The target is an ArsR family transcriptional regulator from Actinomycetes.

Target sequence: MSAAPPRGPDAPWSDPDCPVARTLDLVGDRWSLLVVRDAMDGAASFTEFQRRTGIARNILTDRLRKLLSHGLLAQRTAPSGRRQEYVLTDAGRALFPVILTLRQWGERHAFAPGEAHSVLVDRHGDPVPDFTPVGTDGAPLSTDTTRVQKTGQA

Starting minibinder: NAFRKARREFRQFVREALQEFRKDLQHVIKKFRKAGGKLTLADLRKLIRAAIAEFERDMRFTRQGHRQKMRRLRRRARDDDDDDD

This is the structural model for those sequences.
């Protein structure tokens, strides 16, 4: 059984004070967020991930191991009692807004005009609306209206 | 060709999914027999329904992966045709 990944200031983070950098240390490779996306879509077994993603077996094995060690997936025996499943933890499920906004950026910037793409829908079949970050006053937030406050400067 | 190879691969994946389903059913039956009466017929039906649901999920992702592969192959064929003078 793999240990939980290290947390806190002594872990080997590439940029220890930056949550974006810590997130990328966990899921910033080519495949991890695609595996998480497919887990959100209900994939659970190794073969389901492999067939959906087309990832080479050795690479998928390594990515699933990393997601387990980072505490984003957990291993379980399937309900019928034989197969092993990889299921999202609470931390893994919390990546949904990351997946959603990644999708929405891709829809805007990674498709030609009129090019067909998949659509995320709710349980009624309605497209999920665009996410727009707003401040406490309800005004839209952007790079022009925010800044990063460094540690020790509050 | 690439389309024929993709169809053969899909058929193989379907056969593999059926083989895994058979193994799941064999496991459920073995578990029921080993329980020595501690599992009811309702418990058996629940485990069989779970194996069916797992097979249906396996097939869903197998079909999705095949559709993705076929879409990529069709796009490549169109791009090659569009580049011809």
């Amino acid at each position: 059984m793999s240990a939980a990944p290290p947390r806190g200031p002594d872990a080997p983070w590439s940029d220890p004070d930056c949550p974006v950098a810590r997130t990328l240390d966990l899921v910033g490779d080519r495949w991890s967020l695609l595996v998480v996306r497919d887990a959100m879509d209900g994939a659970a077994s190794f073969t389901e991930f492999q067939r959906r993603t087309g990832i080479a077996r050795n690479i998928l094995t390594d990515r699933l191991r990393k997601l387990l060690s980072h505490g984003l997936l957990a291993q379980r025996t399937a309900p019928s009692g034989r197969r092993q499943e990889y299921v999202l933890t609470d931390a893994g499920r919390a990546l949904f807004p990351v997946i959603l906004t990644l999708r929405q950026w891709g829809e805007r910037h990674a498709f030609a005009p009129g090019e067909a793409h998949s659509v995320l829908v709710d349980r009624h079949g309605d497209p999920v609306p665009d996410f727009t970050p707003v401040g406490t006053d309800g005004a839209p937030l952007s790079t022009d209206t925010t800044r990063v406050q460094k540690t020790g400067q509050a | 060709n690439a389309f024929r190879k993709a169809r053969r691969e899909f058929r193989q994946f379907v056969r593999e999914a059926l083989q895994e389903f058979r193994k799941d059913l064999q496991h459920v039956i073995k578990k029921f027999r080993k329980a020595g009466g501690k599992l009811t017929l309702a418990d058996l039906r629940k485990l069989i329904r779970a194996a069916i649901a797992e097979f249906e999920r396996d097939m869903r992702f197998t079909r999705q992966g095949h559709r993705q592969k076929m879409r990529r192959l069709r796009r490549r064929a169109r791009d090659d045709d569009d580049d011809d003078d």

All structures and effects on binding described here come from computation, not experiment.

## Round 1: Leu47, Glu54 and Phe61

Changing Leu47 to Ile, Glu54 to Arg and Phe61 to Thr in the binder's second helix is predicted to impair binding severely. No reliable bound structure emerges. Originally, Leu47 grazes target Pro79 and Ser80, Glu54 hydrogen-bonds to Ser80, and Phe61 covers target Gly42, Ala43, Glu48 and Arg52. Arginine cannot accept hydrogen bonds as glutamate does, which may contribute. The starting sequence remains the working design.

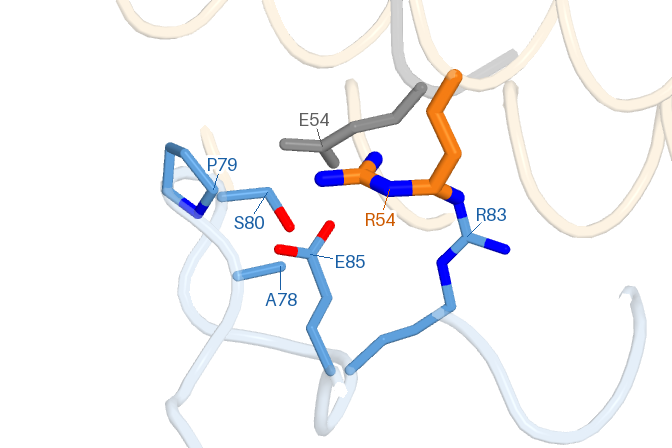
Glu54 to Arg near target Ser80, Arg83 and Glu85, with the old side chain gray, the new one orange and target residues blue. Dashes in these pictures mark polar contacts in a single prediction; the description keeps to bonds found in a majority of the models.

## Round 2: Phe13 and His27

With Phe13 to Gln and His27 to Phe, both in the first helix, the modelled interaction is essentially unchanged. Gln13 still lies against target Arg51, though without the backbone hydrogen bond. Phe27 keeps histidine's contact with target Gly81 and Arg82 but cannot hydrogen-bond to Gly81, suggesting that a flat ring is enough here. Neither change is kept.

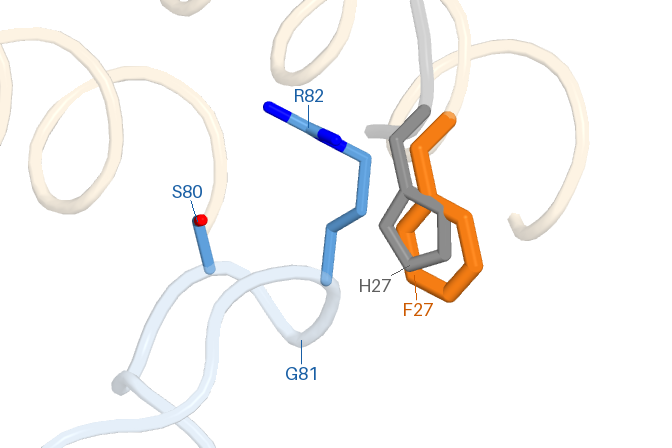
His27 to Phe beside target Ser80, Gly81 and Arg82.

## Round 3: Gln64 and Gly65

Gln64 to Tyr with Gly65 to Val, in the second helix, is computed to be unfavorable. Gln64's hydrogen bond to target Arg52 gives way to a glancing tyrosine contact, and valine, like glycine, only skims target Arg51. Binder residues 57 and 58 also loosen their hold on target Glu48, so the added bulk may shift the helix. Both changes are dropped.

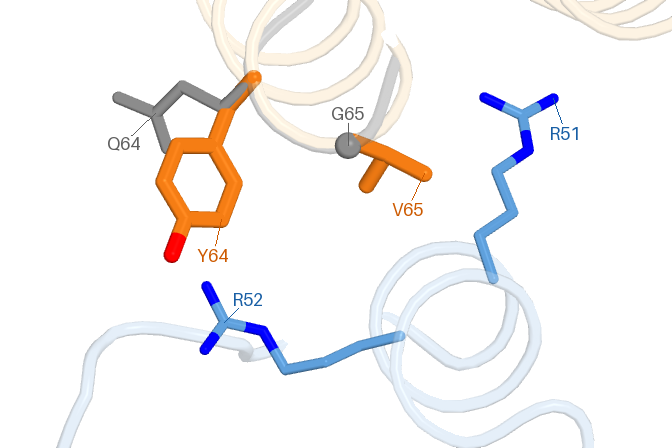
Gln64 to Tyr and Gly65 to Val near target Arg51 and Arg52, with the old binder laid onto the new pose.

## Round 4: Phe13, Asp58 and Gln68

Phe13 to Gln, Asp58 to Leu and Gln68 to Arg together are predicted to improve binding. In the second helix, Asp58 forms salt bridges with target Arg51 and Arg83 but sits near the like-charged Glu48. Leucine trades these charge interactions for packing against target Thr47 and Glu48. Further along, Gln68 hardly reaches target Arg52, whereas the longer arginine hydrogen-bonds to the backbone of Arg52 and Thr53, despite Arg52's positive charge.

Gln13 preserves phenylalanine's contacts, so the gain probably comes from 58, 68 or both. All three changes enter the working design.

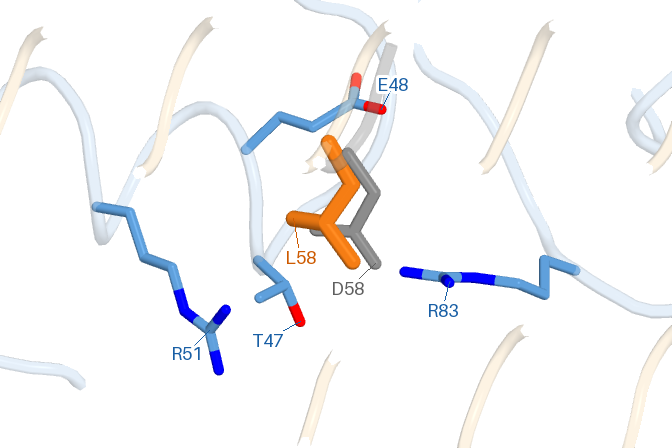
Asp58 to Leu among target Thr47, Glu48, Arg51 and Arg83.

## Round 5: Arg57 and Leu58

The calculation strongly disfavors Arg57 to Glu with Leu58 to Ile. The binder has no dependable placement. Arg57, in the second helix, normally bridges target Glu48 and Glu85, so glutamate would replace attraction with repulsion. Isoleucine branches closer to the backbone than leucine and may also fit less well. The pair is discarded.

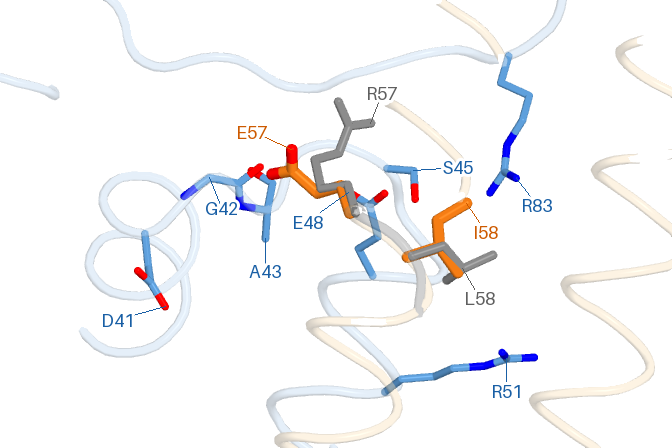
Arg57 to Glu and Leu58 to Ile, laid onto the earlier pose near target Glu48, Arg51 and Arg83.

## Round 6: Arg57 and Leu58 again

Arg57 to Ile plus Leu58 to Lys scores far below the working design. Again the complex cannot be modelled with confidence. Isoleucine cannot make Arg57's salt bridges, and moving the positive charge to 58 fails to compensate, perhaps because lysine would lie near target Arg51 and Arg83. Neither is retained.

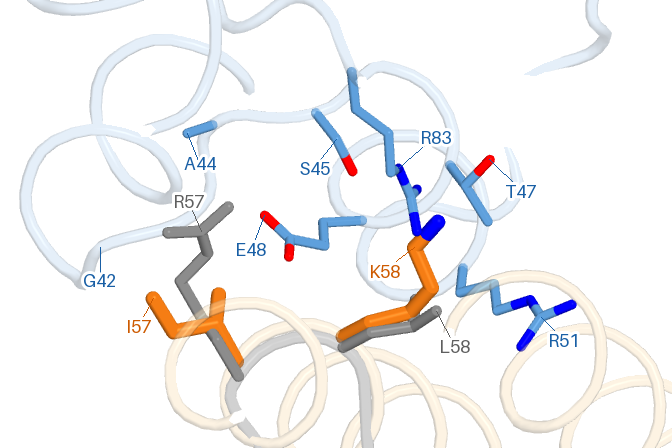
Arg57 to Ile and Leu58 to Lys, laid onto the earlier pose near target Thr47, Glu48, Arg51 and Arg83.

## Round 7: Glu16 and Arg57

Glu16 to Trp and Arg57 to Tyr make the modelled interaction much weaker. No trustworthy arrangement is found. Large neutral rings replace a charge on each helix: Glu16, which pairs with target Arg51, and Arg57, which pairs with target Glu48 and Glu85. Either loss could be responsible, and both original residues stay.

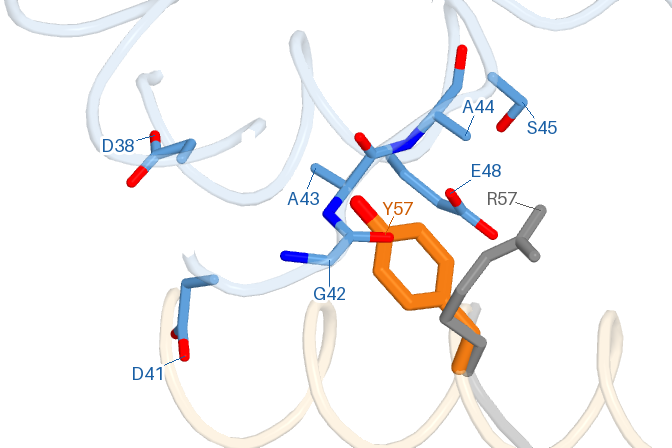
Arg57 to Tyr, laid onto the earlier pose near target Asp41, Gly42 and Glu48.

## Round 8: Glu54 and Leu58

Glu54 to Gln with Leu58 to Ile is computed to be highly unfavorable. Although similar in size to glutamate, Gln54 loses the hydrogen bonds to target Ser80's backbone and side chain, resting against Arg83 instead. Ile58 touches target Glu48 but loses Thr47, and binder His27 releases its hydrogen bond to target Gly81. Holding the Ser80 loop may require a carboxylate, though isoleucine could share the blame. Both changes are set aside.

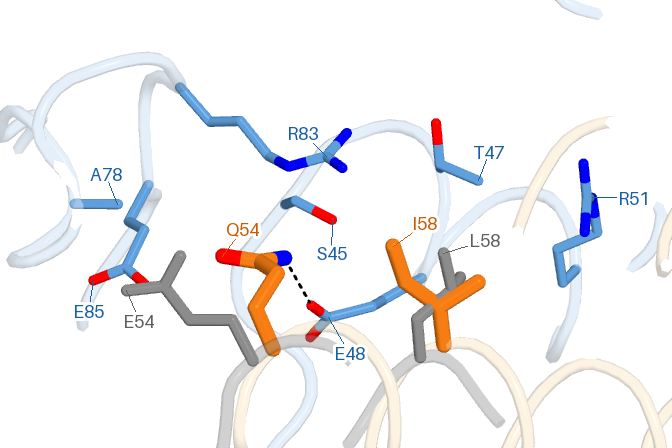
Glu54 to Gln and Leu58 to Ile near target Thr47, Glu48, Arg83 and Glu85.

## Round 9: Gln13, Leu47 and Glu54

A large drop in binding is predicted for Gln13 to Asn, Leu47 to Ile and Glu54 to Lys. The binding mode becomes uncertain. In the working design, Gln13 meets target Arg51, while Leu47 and Glu54 both contact target Ser80. Lysine should suit the neighboring target Glu85, but it cannot accept hydrogen bonds from Ser80, which may matter more. Nothing carries forward.

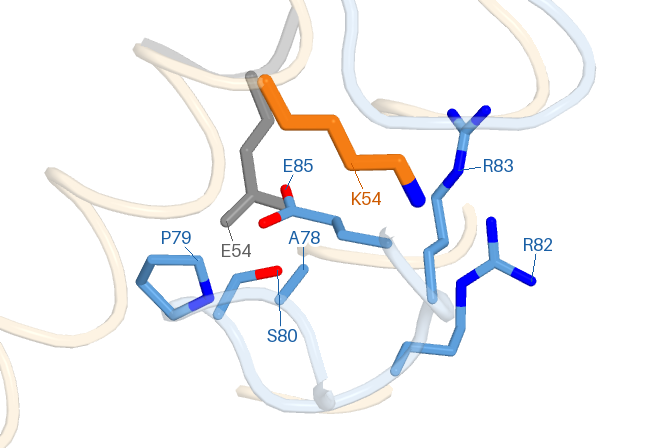
Glu54 to Lys, laid onto the earlier pose near target Ser80, Arg83 and Glu85.

## Round 10: Ala17, Glu20 and Lys23

The first-helix changes Ala17 to Val, Glu20 to Lys and Lys23 to Tyr are heavily disfavored by the calculation. They yield no credible complex. Ala17 originally brushes target Arg51, Glu20 forms a salt bridge with target Arg82, and Lys23 lies along that same arginine. Charge reversal at 20 is the likeliest problem, although the bulkier residues could also interfere. The working design stands.

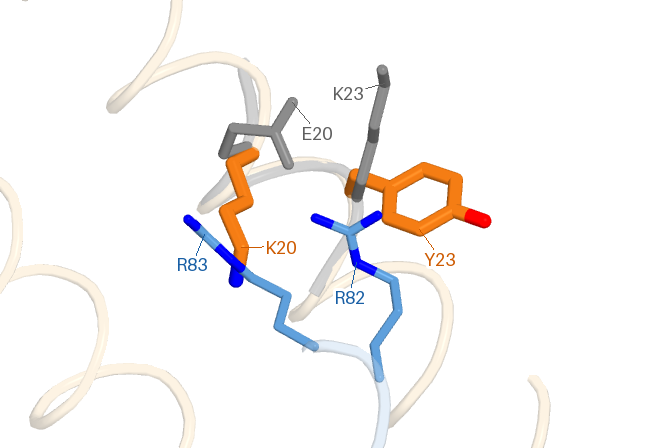
Glu20 to Lys and Lys23 to Tyr, laid onto the earlier pose beside target Arg82 and Arg83.

## Round 11: His27 and Phe61

When His27 to Phe is paired with Phe61 to Ser, the modelled interaction gets stronger. Phe27 again rests on target Gly81 and Arg82 without a hydrogen bond. Ser61 gives up the larger ring's contact with target Gly42 and Ala43, but stays against Glu48 and Arg52 and gains a hydrogen bond to Arg52. A small hydroxyl plausibly suits these charged neighbors. Phe27 was part of a neutral pair in round 2, which points toward serine without isolating it. Both changes are kept.

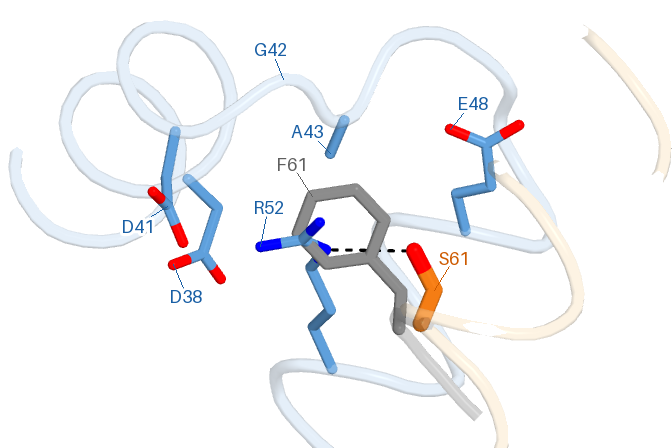
Phe61 to Ser near target Gly42, Ala43, Glu48 and Arg52.

## Round 12: Lys23, Arg57 and Arg75

Lys23 to Glu, Arg57 to His and Arg75 to Asn are predicted to impair binding. Glu23 gains a salt bridge with target Arg82. However, the shorter, mostly neutral His57 loses the bridges to target Glu48 and Glu85, and Asn75, late in the second helix, loses the bridge to target Glu115. These losses appear to outweigh the gain, and none of the changes is adopted.

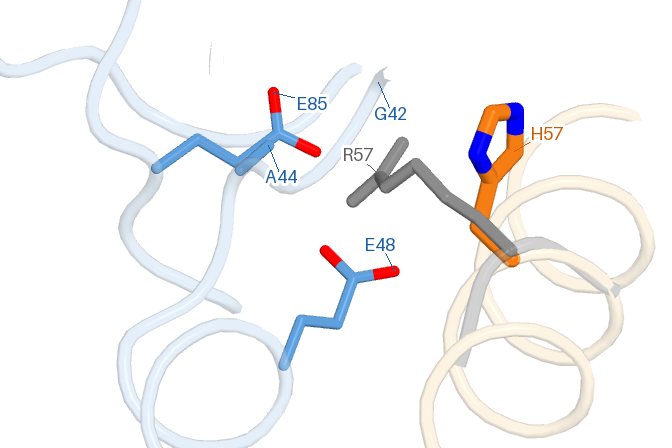
Arg57 to His near target Gly42, Glu48 and Glu85.

## Round 13: Glu54, Ser61 and Gln64

The combination of Glu54 to Ala, Ser61 to Thr and Gln64 to Met scores well below the working design, a large setback. Alanine removes the hydrogen bonds to target Ser80 and a salt bridge to target Arg83. Thr61 still hydrogen-bonds to target Arg52, but Met64 has no lasting contact, and binder Arg68 lets go of the target backbone. Losing Glu54 is the common thread with rounds 1, 8 and 9. All three changes are left behind.

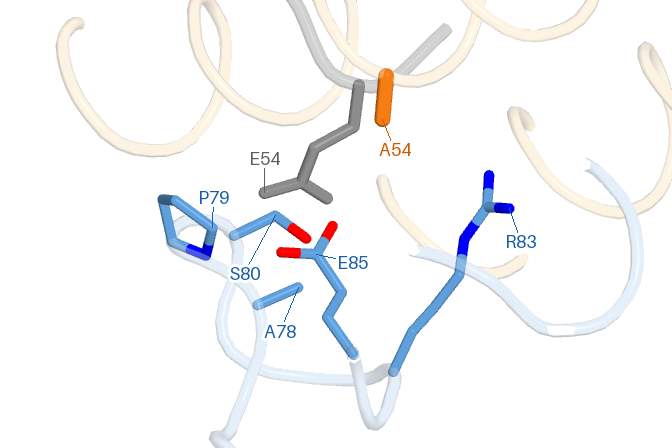
Glu54 to Ala near target Ser80, Arg83 and Glu85.

## Round 14: Ile29 and Arg71

Ile29 to Arg in the first helix and Arg71 to Ala in the second leave predicted binding about the same. Neither position engages the target consistently, before or after, which probably explains the tolerance. The working design is unchanged.

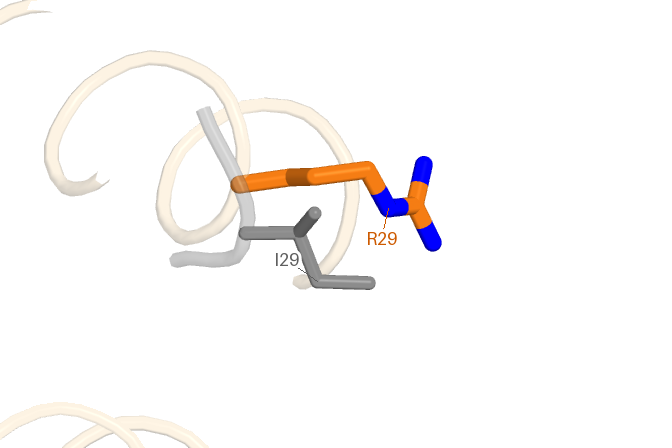
Ile29 to Arg, with no target residue close enough to be drawn.

## Round 15: Phe27, Lys30 and Leu58

Phe27 to Tyr, Lys30 to Arg and Leu58 to Glu score level with the working design. Tyr27 adds a hydrogen bond to target Gly81's backbone, while position 30 stays off the interface. Glu58 exchanges leucine's packing for salt bridges to target Arg51 and Arg83, as binder Glu54 loses its own bridge to Arg83. Unlike the original aspartate, Glu58 shows no close charge conflict with target Glu48, so an acid seems acceptable if suitably placed. These changes are not kept.

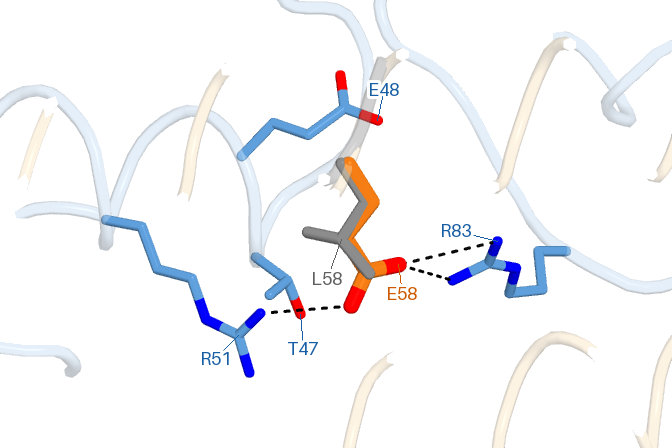
Leu58 to Glu among target Thr47, Glu48, Arg51 and Arg83.

## Round 16: Glu9, Gln64 and Asp83

Glu9 to Gln, Gln64 to Ile and Asp83 to Ala are computed to be favorable. Ile64 replaces a hydrogen bond to target Arg52 with nonpolar contact, a fit that tyrosine and methionine did not achieve. Nearby, binder Arg60 gains a salt bridge and a hydrogen bond to target Asp41, though it also approaches Arg52. Binder positions 9 and 83, near opposite ends of the chain, make no persistent target contact, so contacts do not explain any contribution from them. All three changes are kept.

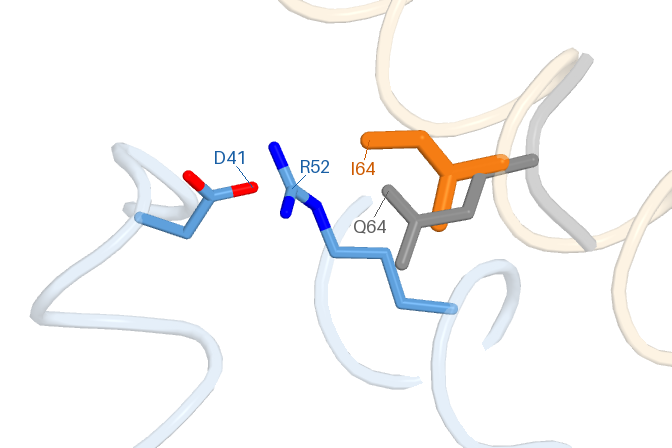
Gln64 to Ile beside target Asp41 and Arg52.

## The resulting design

Round 16 gives the best design overall, combining the changes from rounds 4, 11 and 16. It scores far above the start, with a confidently modelled interface.

Final sequence: NAFRKARRQFRQQVREALQEFRKDLQFVIKKFRKAGGKLTLADLRKLIRAAIAEFERLMRSTRIGHRRKMRRLRRRARDDDDADD

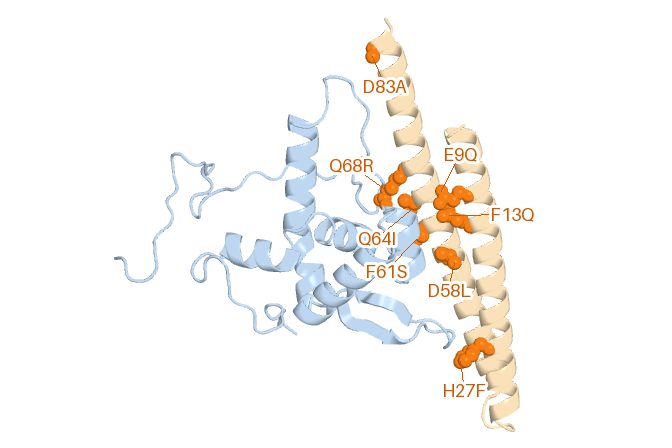
The whole final complex, with the target pale blue, the binder pale orange and side chains that differ from the start as orange spheres.

## What the predictions favor

The predictions favor a helical binder that matches the target's alternating charges. The clearest preferences are glutamate at binder position 54, holding target Ser80, and arginine at 57, bridging target Glu48 and Glu85. Every variant replacing either is predicted to bind worse, although always alongside other changes.

On the first helix, the favored pattern is acids at 16, 20 and 24, facing target Arg51 and Arg82, and an aromatic ring at 27 against target Gly81 and Arg82. On the second, it is leucine or glutamate at 58, a small serine at 61 between target Glu48 and Arg52, and isoleucine at 64 against Arg52. Binder Thr62 hydrogen-bonds to target Arg51, while arginines at 60, 68 and 75 reach target Asp41, Asp38 and Glu115, respectively.

The calculations argue against removing the charges at 54 and 57. More tentatively, they disfavor lysine at 20, isoleucine or lysine at 58, and tyrosine at 64 paired with valine at 65.